A tyrosine stands out on the surface we are looking at, set in a helix next to a glutamate and surrounded by a mix of charged and oily side chains. It belongs to our target, a protein annotated as a monooxygenase from the Mycobacteriaceae, and our binder is a nanobody. Every structure here is computed, and every outcome rests on a prediction about the interface, with no affinity measured.

Here is the target: MSIHADRAATVGVVLMKSEEAQAVVEYCRDCDPSITVTDCGTYFLLQSTGDIRIPLPEVAEYLGKPLGLSRFLVVMSTYYGRVQTTDDEFVVTPEVTQFEGVQGAPAR

And here is the starting nanobody: QVQLQESGGGLVQAGGSLRLSCAASGRFRRLYGMGWYRQAPGKERELVATIRLRGRTEYADSVRGRFTIARDNAKNTVYLQMNSLNPEDTAVYYCNAVQLRLGSTDEEDYWGQGTQVTVSS

A model of the two together, with the target as the first chain:
Amino acid sequence: MSIHADRAATVGVVLMKSEEAQAVVEYCRDCDPSITVTDCGTYFLLQSTGDIRIPLPEVAEYLGKPLGLSRFLVVMSTYYGRVQTTDDEFVVTPEVTQFEGVQGAPAR
Amino acid sequence: QVQLQESGGGLVQAGGSLRLSCAASGRFRRLYGMGWYRQAPGKERELVATIRLRGRTEYADSVRGRFTIARDNAKNTVYLQMNSLNPEDTAVYYCNAVQLRLGSTDEEDYWGQGTQVTVSS
């Protein structure tokens, strides 16, 4: 259902609650407040109207120890949007969509 | 629990300088935010300055340009350099630390016992 839980969110990331997820939330509040964080009980929901970019070395500063992509992916249970990753960054970008009925359309 | 210990307060002449320090100890992962508040007799406690883990700062208008906050993340210590002090800066200065409660977006605040700063004319 709703992809509009927060105004007009177009991307989302679900993180199972953990020290890693808490560090991501702290990073977002400090460095990228455009990402909305919602406490959903057993998980955090991150949402944005643009990209969600999670730079792992910067999050590691909040975690107090190294954070690699593989460990991050264990914590991330699901996402909404188009995922691109590197060893140092997890990114979710909006899918190219039009109002209703269009999904996965080629670049405009 | 987080325990905060302030130091560096005292008596100083107007126009002088002081440097406050606050070391955090106890059981915590990382302190998301640290800062200083102050309370003069008969007044409410007010924000002086805050600093986040990656160095983002905020200052009260009354101290901007005169006070500088800094932190040493490895030592879990926050500093307040106070220059050009005037009698209106006289107050008890309290160290503050903030972290998110594990598994929550709720913030938990911790406070030191305070250190007296007195500025004489």

Numbering runs straight along each chain, without any antibody scheme. Substitutions are always in the binder, and each mutant is built on and compared with the best design so far, which we call the reference.

We begin with Arg30Phe/Gly103Arg. The binder's Arg30, in CDR1, rests against the target's Tyr62 and Gly64, while Gly103, in CDR3, hydrogen-bonds through its backbone to the target's Lys17 and Gln22. Against the target, this mutant shows a large predicted loss in affinity. The model cannot place it reliably. An arginine may crowd the spot where glycine lets the backbone come close, but either substitution could be responsible.

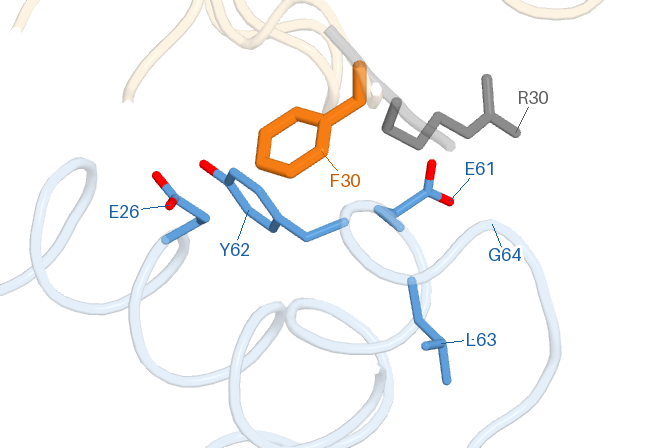
Arg30Phe near target Glu61, Tyr62 and Gly64, with the old side chain gray, the new one orange and target residues blue. In every panel, a dashed line is a polar contact in that particular model; some don't hold up in repeat predictions, and the text doesn't count them.

Next is Arg101Tyr/Gly103Val. Arg101 only grazes the target's Gln22, and Gly103 makes the backbone bonds we just saw. This mutant is predicted to bind far less strongly than the reference. No dependable complex emerges. Since Arg101 contributes so little contact, suspicion falls on the branched valine, which restricts the backbone much more than glycine does.

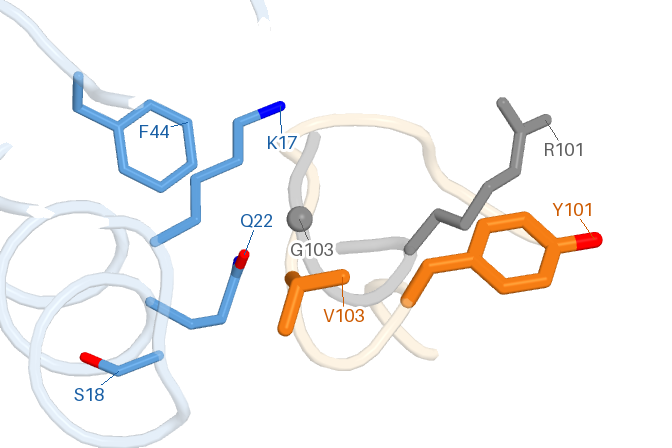
Gly103Val and Arg101Tyr, with target Lys17, Ser18, Gln22 and Phe44.

In Arg30Lys/Leu100Pro, we change the arginine beside the target's Tyr62 and a CDR3 leucine that lies against the target's Gln22, Val25 and Glu26, with a backbone hydrogen bond to Gln22. The mutant is predicted to bind less avidly than the reference. Its placement is uncertain. Lysine keeps the charge, whereas proline removes a backbone NH and constrains the loop, making it the more plausible cause.

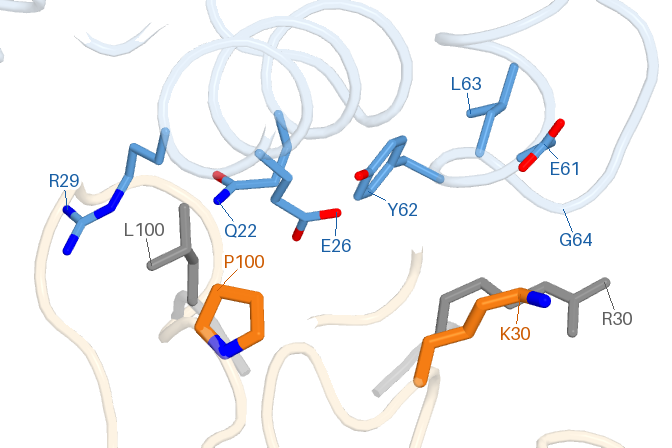
Leu100Pro and Arg30Lys, with target Gln22, Glu26, Tyr62 and Gly64.

Now take Arg29Asn/Gly103Gln. Both chains have an Arg29. The binder's forms a salt bridge with the target's Glu26, hydrogen-bonds to the backbone of Tyr62 and touches Leu63, while Gly103 sits by the target's Lys17 and Gln22. Together these substitutions are predicted to impair binding. There is no trustworthy structure to inspect, but asparagine lacks both the reach and the charge for that salt bridge, and glutamine adds bulk at a close approach.

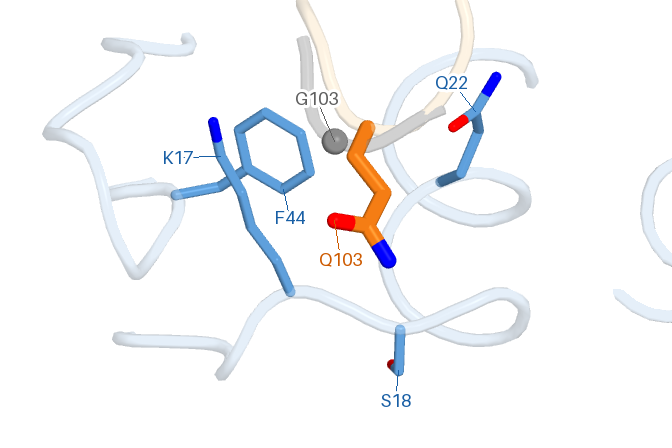
Gly103Gln, with target Lys17, Ser18, Gln22 and Phe44.

Tyr32Asp/Leu100Phe alters two residues facing one target helix, where Tyr32 covers Glu26, Arg29 and Asp30, and Leu100 covers Gln22, Val25 and Glu26. With this pair, the binder is expected to bind less tightly. The model settles on no clear arrangement. Aspartate would bring negative charge near two target carboxylates, and phenylalanine may fit poorly in the leucine's space.

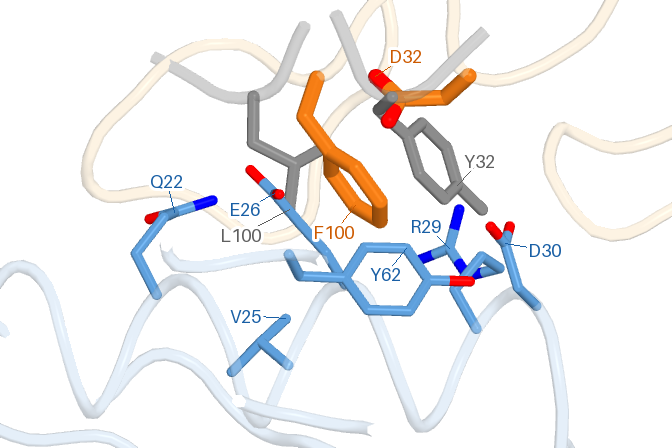
Leu100Phe and Tyr32Asp, with target Gln22, Val25, Glu26, Arg29 and Asp30.

We turn to Arg56Gly/Ser104Met. Arg56, in CDR2, hydrogen-bonds to the backbone of the target's Asp30, and Ser104 brushes the target's Lys17, Asp39 and Phe44. The prediction for this mutant is a loss in affinity. Its position on the target is unresolved, so we cannot tell whether a looser CDR2 or a bulkier CDR3 is responsible.

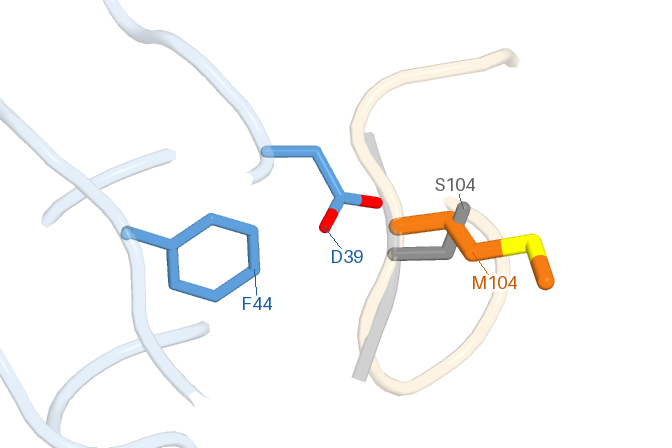
Ser104Met, with target Asp39 and Phe44.

Arg30Ser/Arg56Lys replaces the arginine against the target's Tyr62 and Gly64, and the one bonded to the backbone of its Asp30. This mutant is predicted to bind about as strongly as the reference. Ser30 stays against Tyr62 and hydrogen-bonds to the backbone of the target's Glu61. Lys56 makes no lasting contact, but the binder's Arg52 gains a salt bridge to Asp30. Gains and losses seem to balance, so neither replaced arginine looks indispensable. We still keep the starting design as the reference.

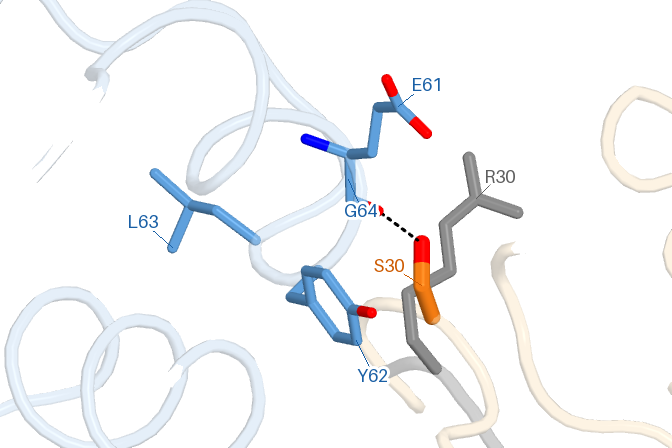
Arg30Ser, with target Glu61, Tyr62, Leu63 and Gly64.

Consider Tyr32Phe/Leu53Ile. Tyr32 lies over the target's Glu26, Arg29 and Asp30, and Leu53, in CDR2, touches the target's Tyr62. The mutant is predicted to bind more avidly than the reference. Phe32 keeps the old contacts and adds Tyr62, while Ile53 meets both Tyr62 and Glu61. Elsewhere, the binder's Arg52 pairs with the target's Asp30 and its Ser104 backbone bonds to Gln22, although its Arg30 slips off Tyr62 and its Arg54 off Cys31. Dropping a hydroxyl and moving a branch may give a snugger nonpolar fit around the target's tyrosine. We carry both substitutions into a new reference.

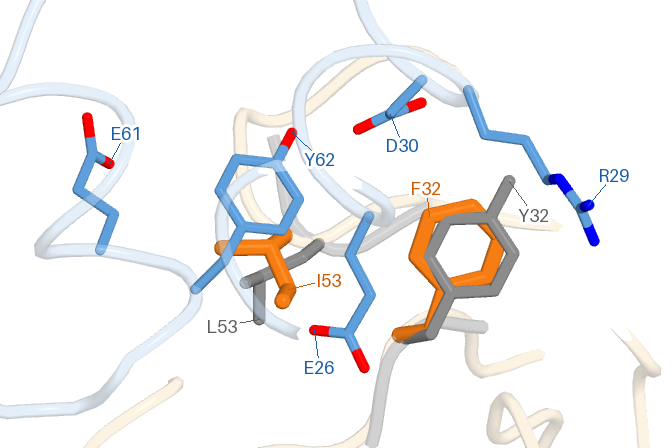
Tyr32Phe and Leu53Ile, with target Glu26, Arg29, Asp30, Glu61 and Tyr62.

Phe32Leu/Ile53Val revisits those positions, where the ring touches the target's Glu26, Arg29, Asp30 and Tyr62, and the isoleucine touches Glu61 and Tyr62. These substitutions are predicted to impair binding severely. No reliable docking is found. Both new residues are nonpolar but smaller, suggesting that this patch needs enough volume and the proper shape as well as greasiness.

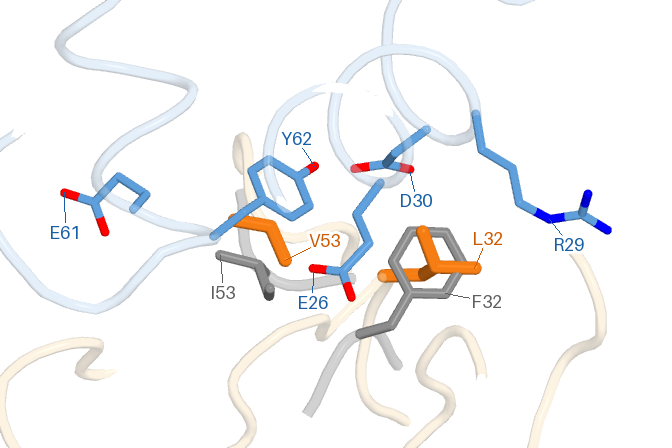
Phe32Leu and Ile53Val, with target Glu26, Arg29, Asp30, Glu61 and Tyr62.

Then comes Arg56Gly/Leu100Asp. Arg56 bonds to the backbone of the target's Asp30, and in this reference Leu100 leans on the target's Glu26 and Arg29. With these changes, the binder is expected to bind far less tightly. The model offers no convincing complex. Aspartate would trade a nonpolar contact for a charge beside Glu26, though the glycine, which also appeared in an earlier mutant with a predicted loss, may share the blame.

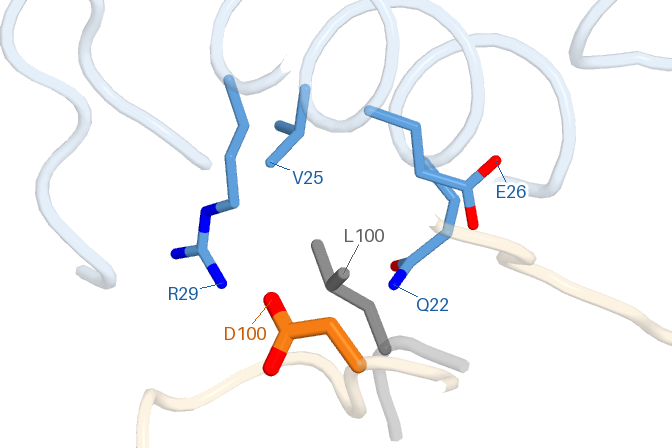
Leu100Asp overlaid on the earlier design's pose, with target Gln22, Val25, Glu26 and Arg29.

Arg54His/Thr105Leu changes CDR2 and CDR3. Arg54 forms salt bridges with the target's Glu58 and Glu61 and touches Tyr62, while Thr105 touches the target's Phe44 and bonds through its backbone to the target's Arg29. This mutant shows a predicted gain in affinity. His54 gives up the salt bridges, settles against the target's Asp30 and Cys31, and hydrogen-bonds to Tyr62. Leu105 keeps the backbone bond and spreads across the target's Val37, Thr38, Asp39 and Phe44. Exposed salt bridges are often worth little, and fuller coverage of the strands may outweigh them, though we cannot divide the credit. This mutant becomes the reference.

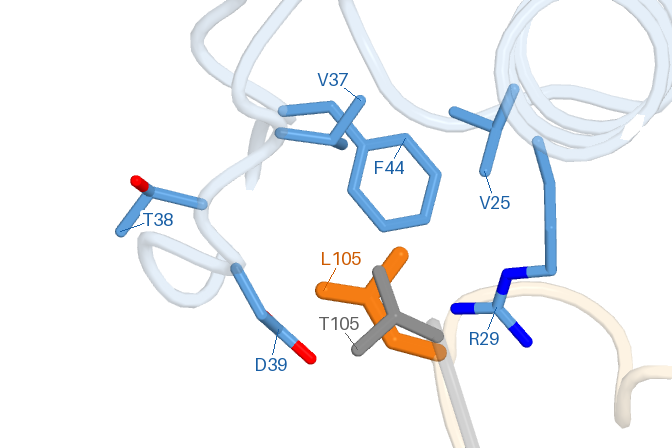
Thr105Leu, with target Arg29, Val37, Thr38, Asp39 and Phe44.

Arg27His/Leu31Pro changes two CDR1 residues, neither in steady contact with the target. The mutant is predicted to bind more strongly than the reference. The new residues make no steady contact either, but their neighbors adjust. The binder's Arg29 gains a salt bridge to the target's Glu19 and gives up its bond to the Tyr62 backbone. The binder's Arg30 now meets Glu61 and bonds backbone to backbone with Tyr62, while Phe32 leaves the target's Arg29 and Asp30. The effect appears indirect, perhaps because proline shapes the loop. Both substitutions go into the reference.

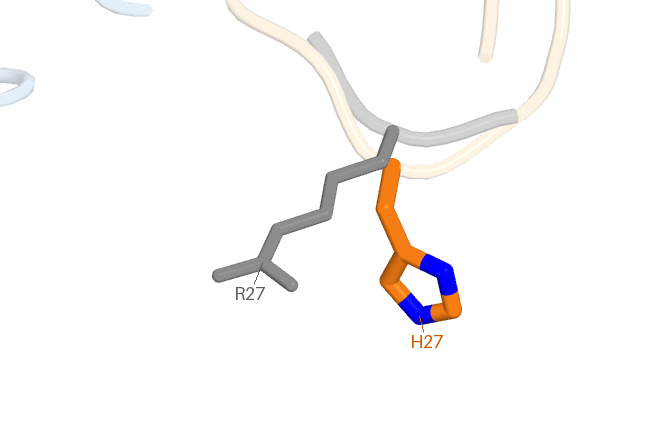
Arg27His, with the old binder overlaid on the new pose and no target residue near enough to draw.

Now we have Ile53Trp/Gly103Trp. Ile53 sits against the target's Glu61 and Tyr62, and the Gly103 backbone bonds to its Lys17 and Gln22. The mutant is expected to bind far less avidly than the reference. Trp103 keeps those bonds and adds contact with the target's Ser18, Glu19 and Gln22, but the binder's Arg29 loses Glu19 and Gln22. Trp53 leaves Tyr62 and only skims the target's Asp30. So a large residue can fit at 103, but these rings seem to gain contacts at the expense of more useful ones.

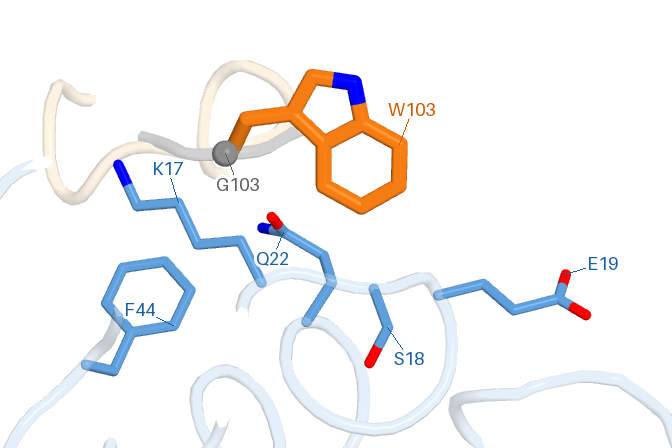
Gly103Trp, with target Lys17, Ser18, Glu19, Gln22 and Phe44.

Leu102Asp/Gly103Arg replaces a leucine lying against the target's Glu19 and Gln22, along with the neighboring glycine that bonds to Lys17 and Gln22. The pair is predicted to impair binding greatly. The nanobody shifts, neither new residue holds a contact, and CDR1 loses its salt bridge to the target's Glu19. Aspartate near Glu19 and arginine near Lys17 would each face a like charge, which may dislodge the loop.

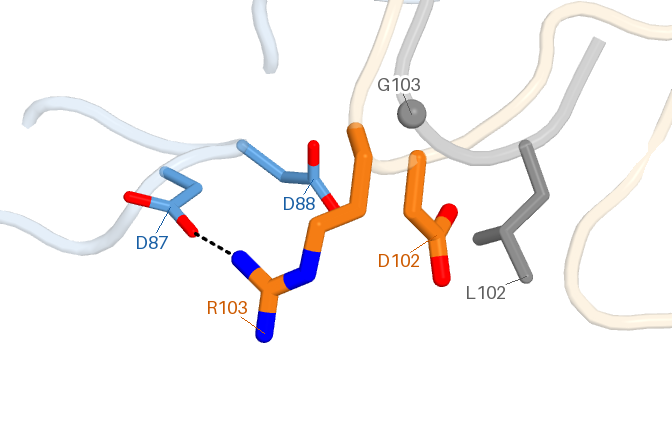
Gly103Arg and Leu102Asp, with the old binder overlaid on the new pose and target Asp87 and Asp88 drawn.

In Phe32Asn/Leu105Thr, we replace the ring touching the target's Glu26 and Tyr62, and the leucine touching its Asp39 and Phe44. With this pair, the binder is expected to bind much less tightly. Asn32 hydrogen-bonds to Glu26 but loses Tyr62. Thr105 retains Phe44 and the backbone bond to the target's Arg29, but loses Asp39. CDR1 also loses its Glu19 salt bridge and its backbone bond to Tyr62. A new hydrogen bond apparently cannot repay the lost packing.

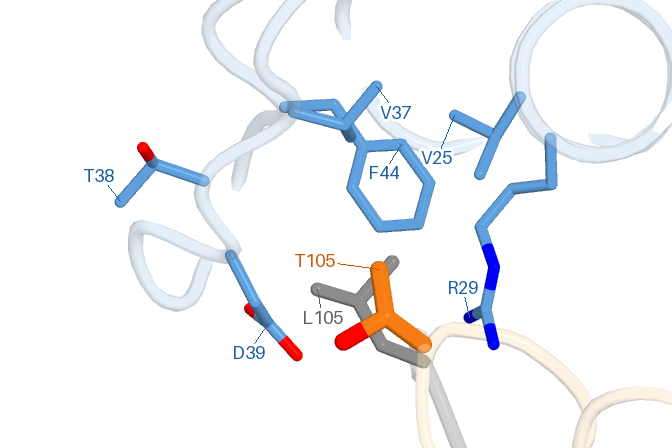
Leu105Thr, with target Arg29, Val37, Thr38, Asp39 and Phe44.

Next we look at Arg29Leu/Ile53Leu. The binder's Arg29 now bridges the target's Glu19 and Glu26 and lies along Gln22, Ala23 and Leu63, while Ile53 touches Glu61 and Tyr62. The prediction is a large loss in affinity. The binder moves, Leu29 finds no steady partner, and Leu53 keeps only Tyr62. Since leucine served at 53 in the starting design, the likelier cause is the loss of a positive charge between the glutamates.

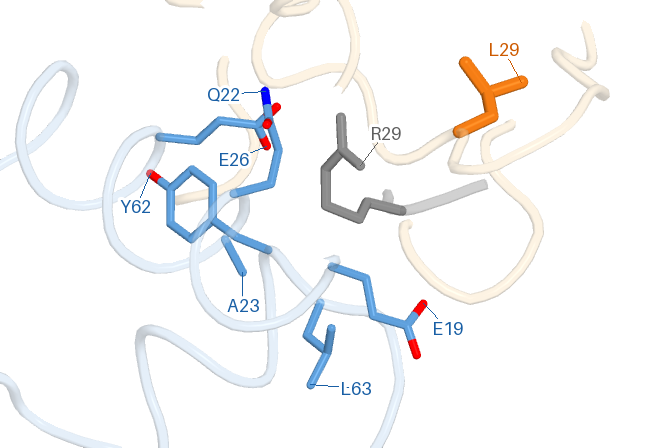
Arg29Leu, with target Glu19, Gln22, Ala23, Glu26 and Leu63.

Arg29Tyr/Arg52Glu changes that same bridging arginine and the one paired with the target's Asp30. This mutant is predicted to bind far less strongly than the reference. The model cannot position it with any assurance. Tyrosine offers size without charge, and glutamate would turn attraction to Asp30 into repulsion, so both may contribute.

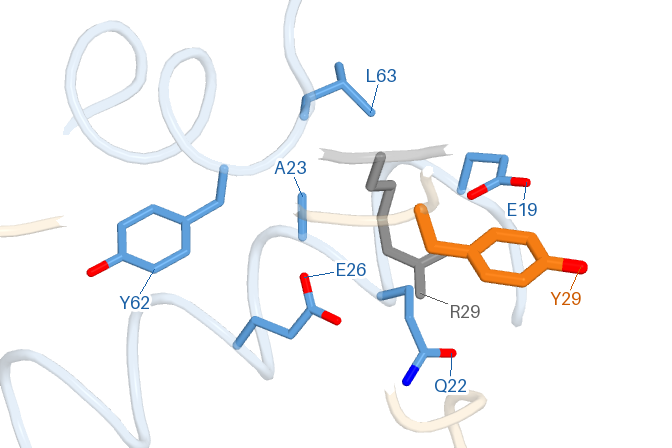
Arg29Tyr overlaid on the earlier design's pose, with target Glu19, Gln22, Glu26 and Leu63.

The best design overall is therefore Arg27His/Leu31Pro/Tyr32Phe/Leu53Ile/Arg54His/Thr105Leu. It has a confidently modelled interface and is predicted to bind far better than the starting nanobody.

Its sequence is: QVQLQESGGGLVQAGGSLRLSCAASGHFRRPFGMGWYRQAPGKERELVATIRIHGRTEYADSVRGRFTIARDNAKNTVYLQMNSLNPEDTAVYYCNAVQLRLGSLDEEDYWGQGTQVTVSS

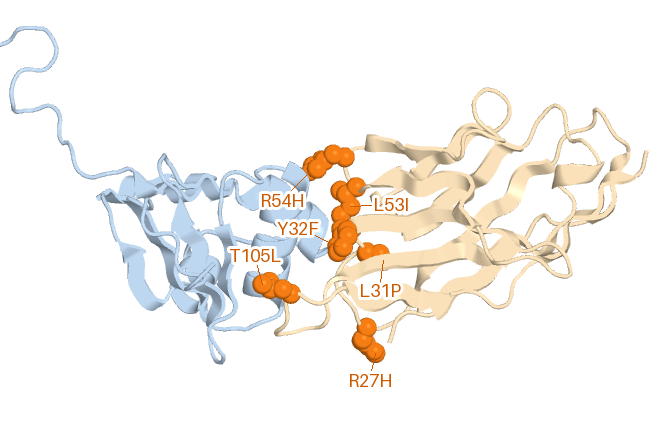
The whole final complex, with the target pale blue, the binder pale orange and side chains that differ from the start as orange spheres.

So what does this target want? Because the substitutions came in pairs, each preference is an inference. The predictions favor positive charge facing the target's acidic helix, with the binder's Arg29 between Glu19 and Glu26, and its Arg52, joined by Arg56, at Asp30. Around the target's Tyr62, they favor phenylalanine at binder position 32, isoleucine at 53 and a hydrogen-bonding histidine at 54. Position 30 can tolerate serine, and histidine at 27 with proline at 31 seems to help from outside the interface.

In CDR3, the predictions favor leucines at 100 and 102 along the helix and at 105 against the target's Phe44, with glycine at 103 and serine at 104 presenting their backbones to the target's Gln22. They argue against removing the charge at binder position 29, adding acidic residues at 32, 52, 100 or 102, shrinking the side chains that cradle the target's tyrosine, or putting extra bulk at 53 and 103.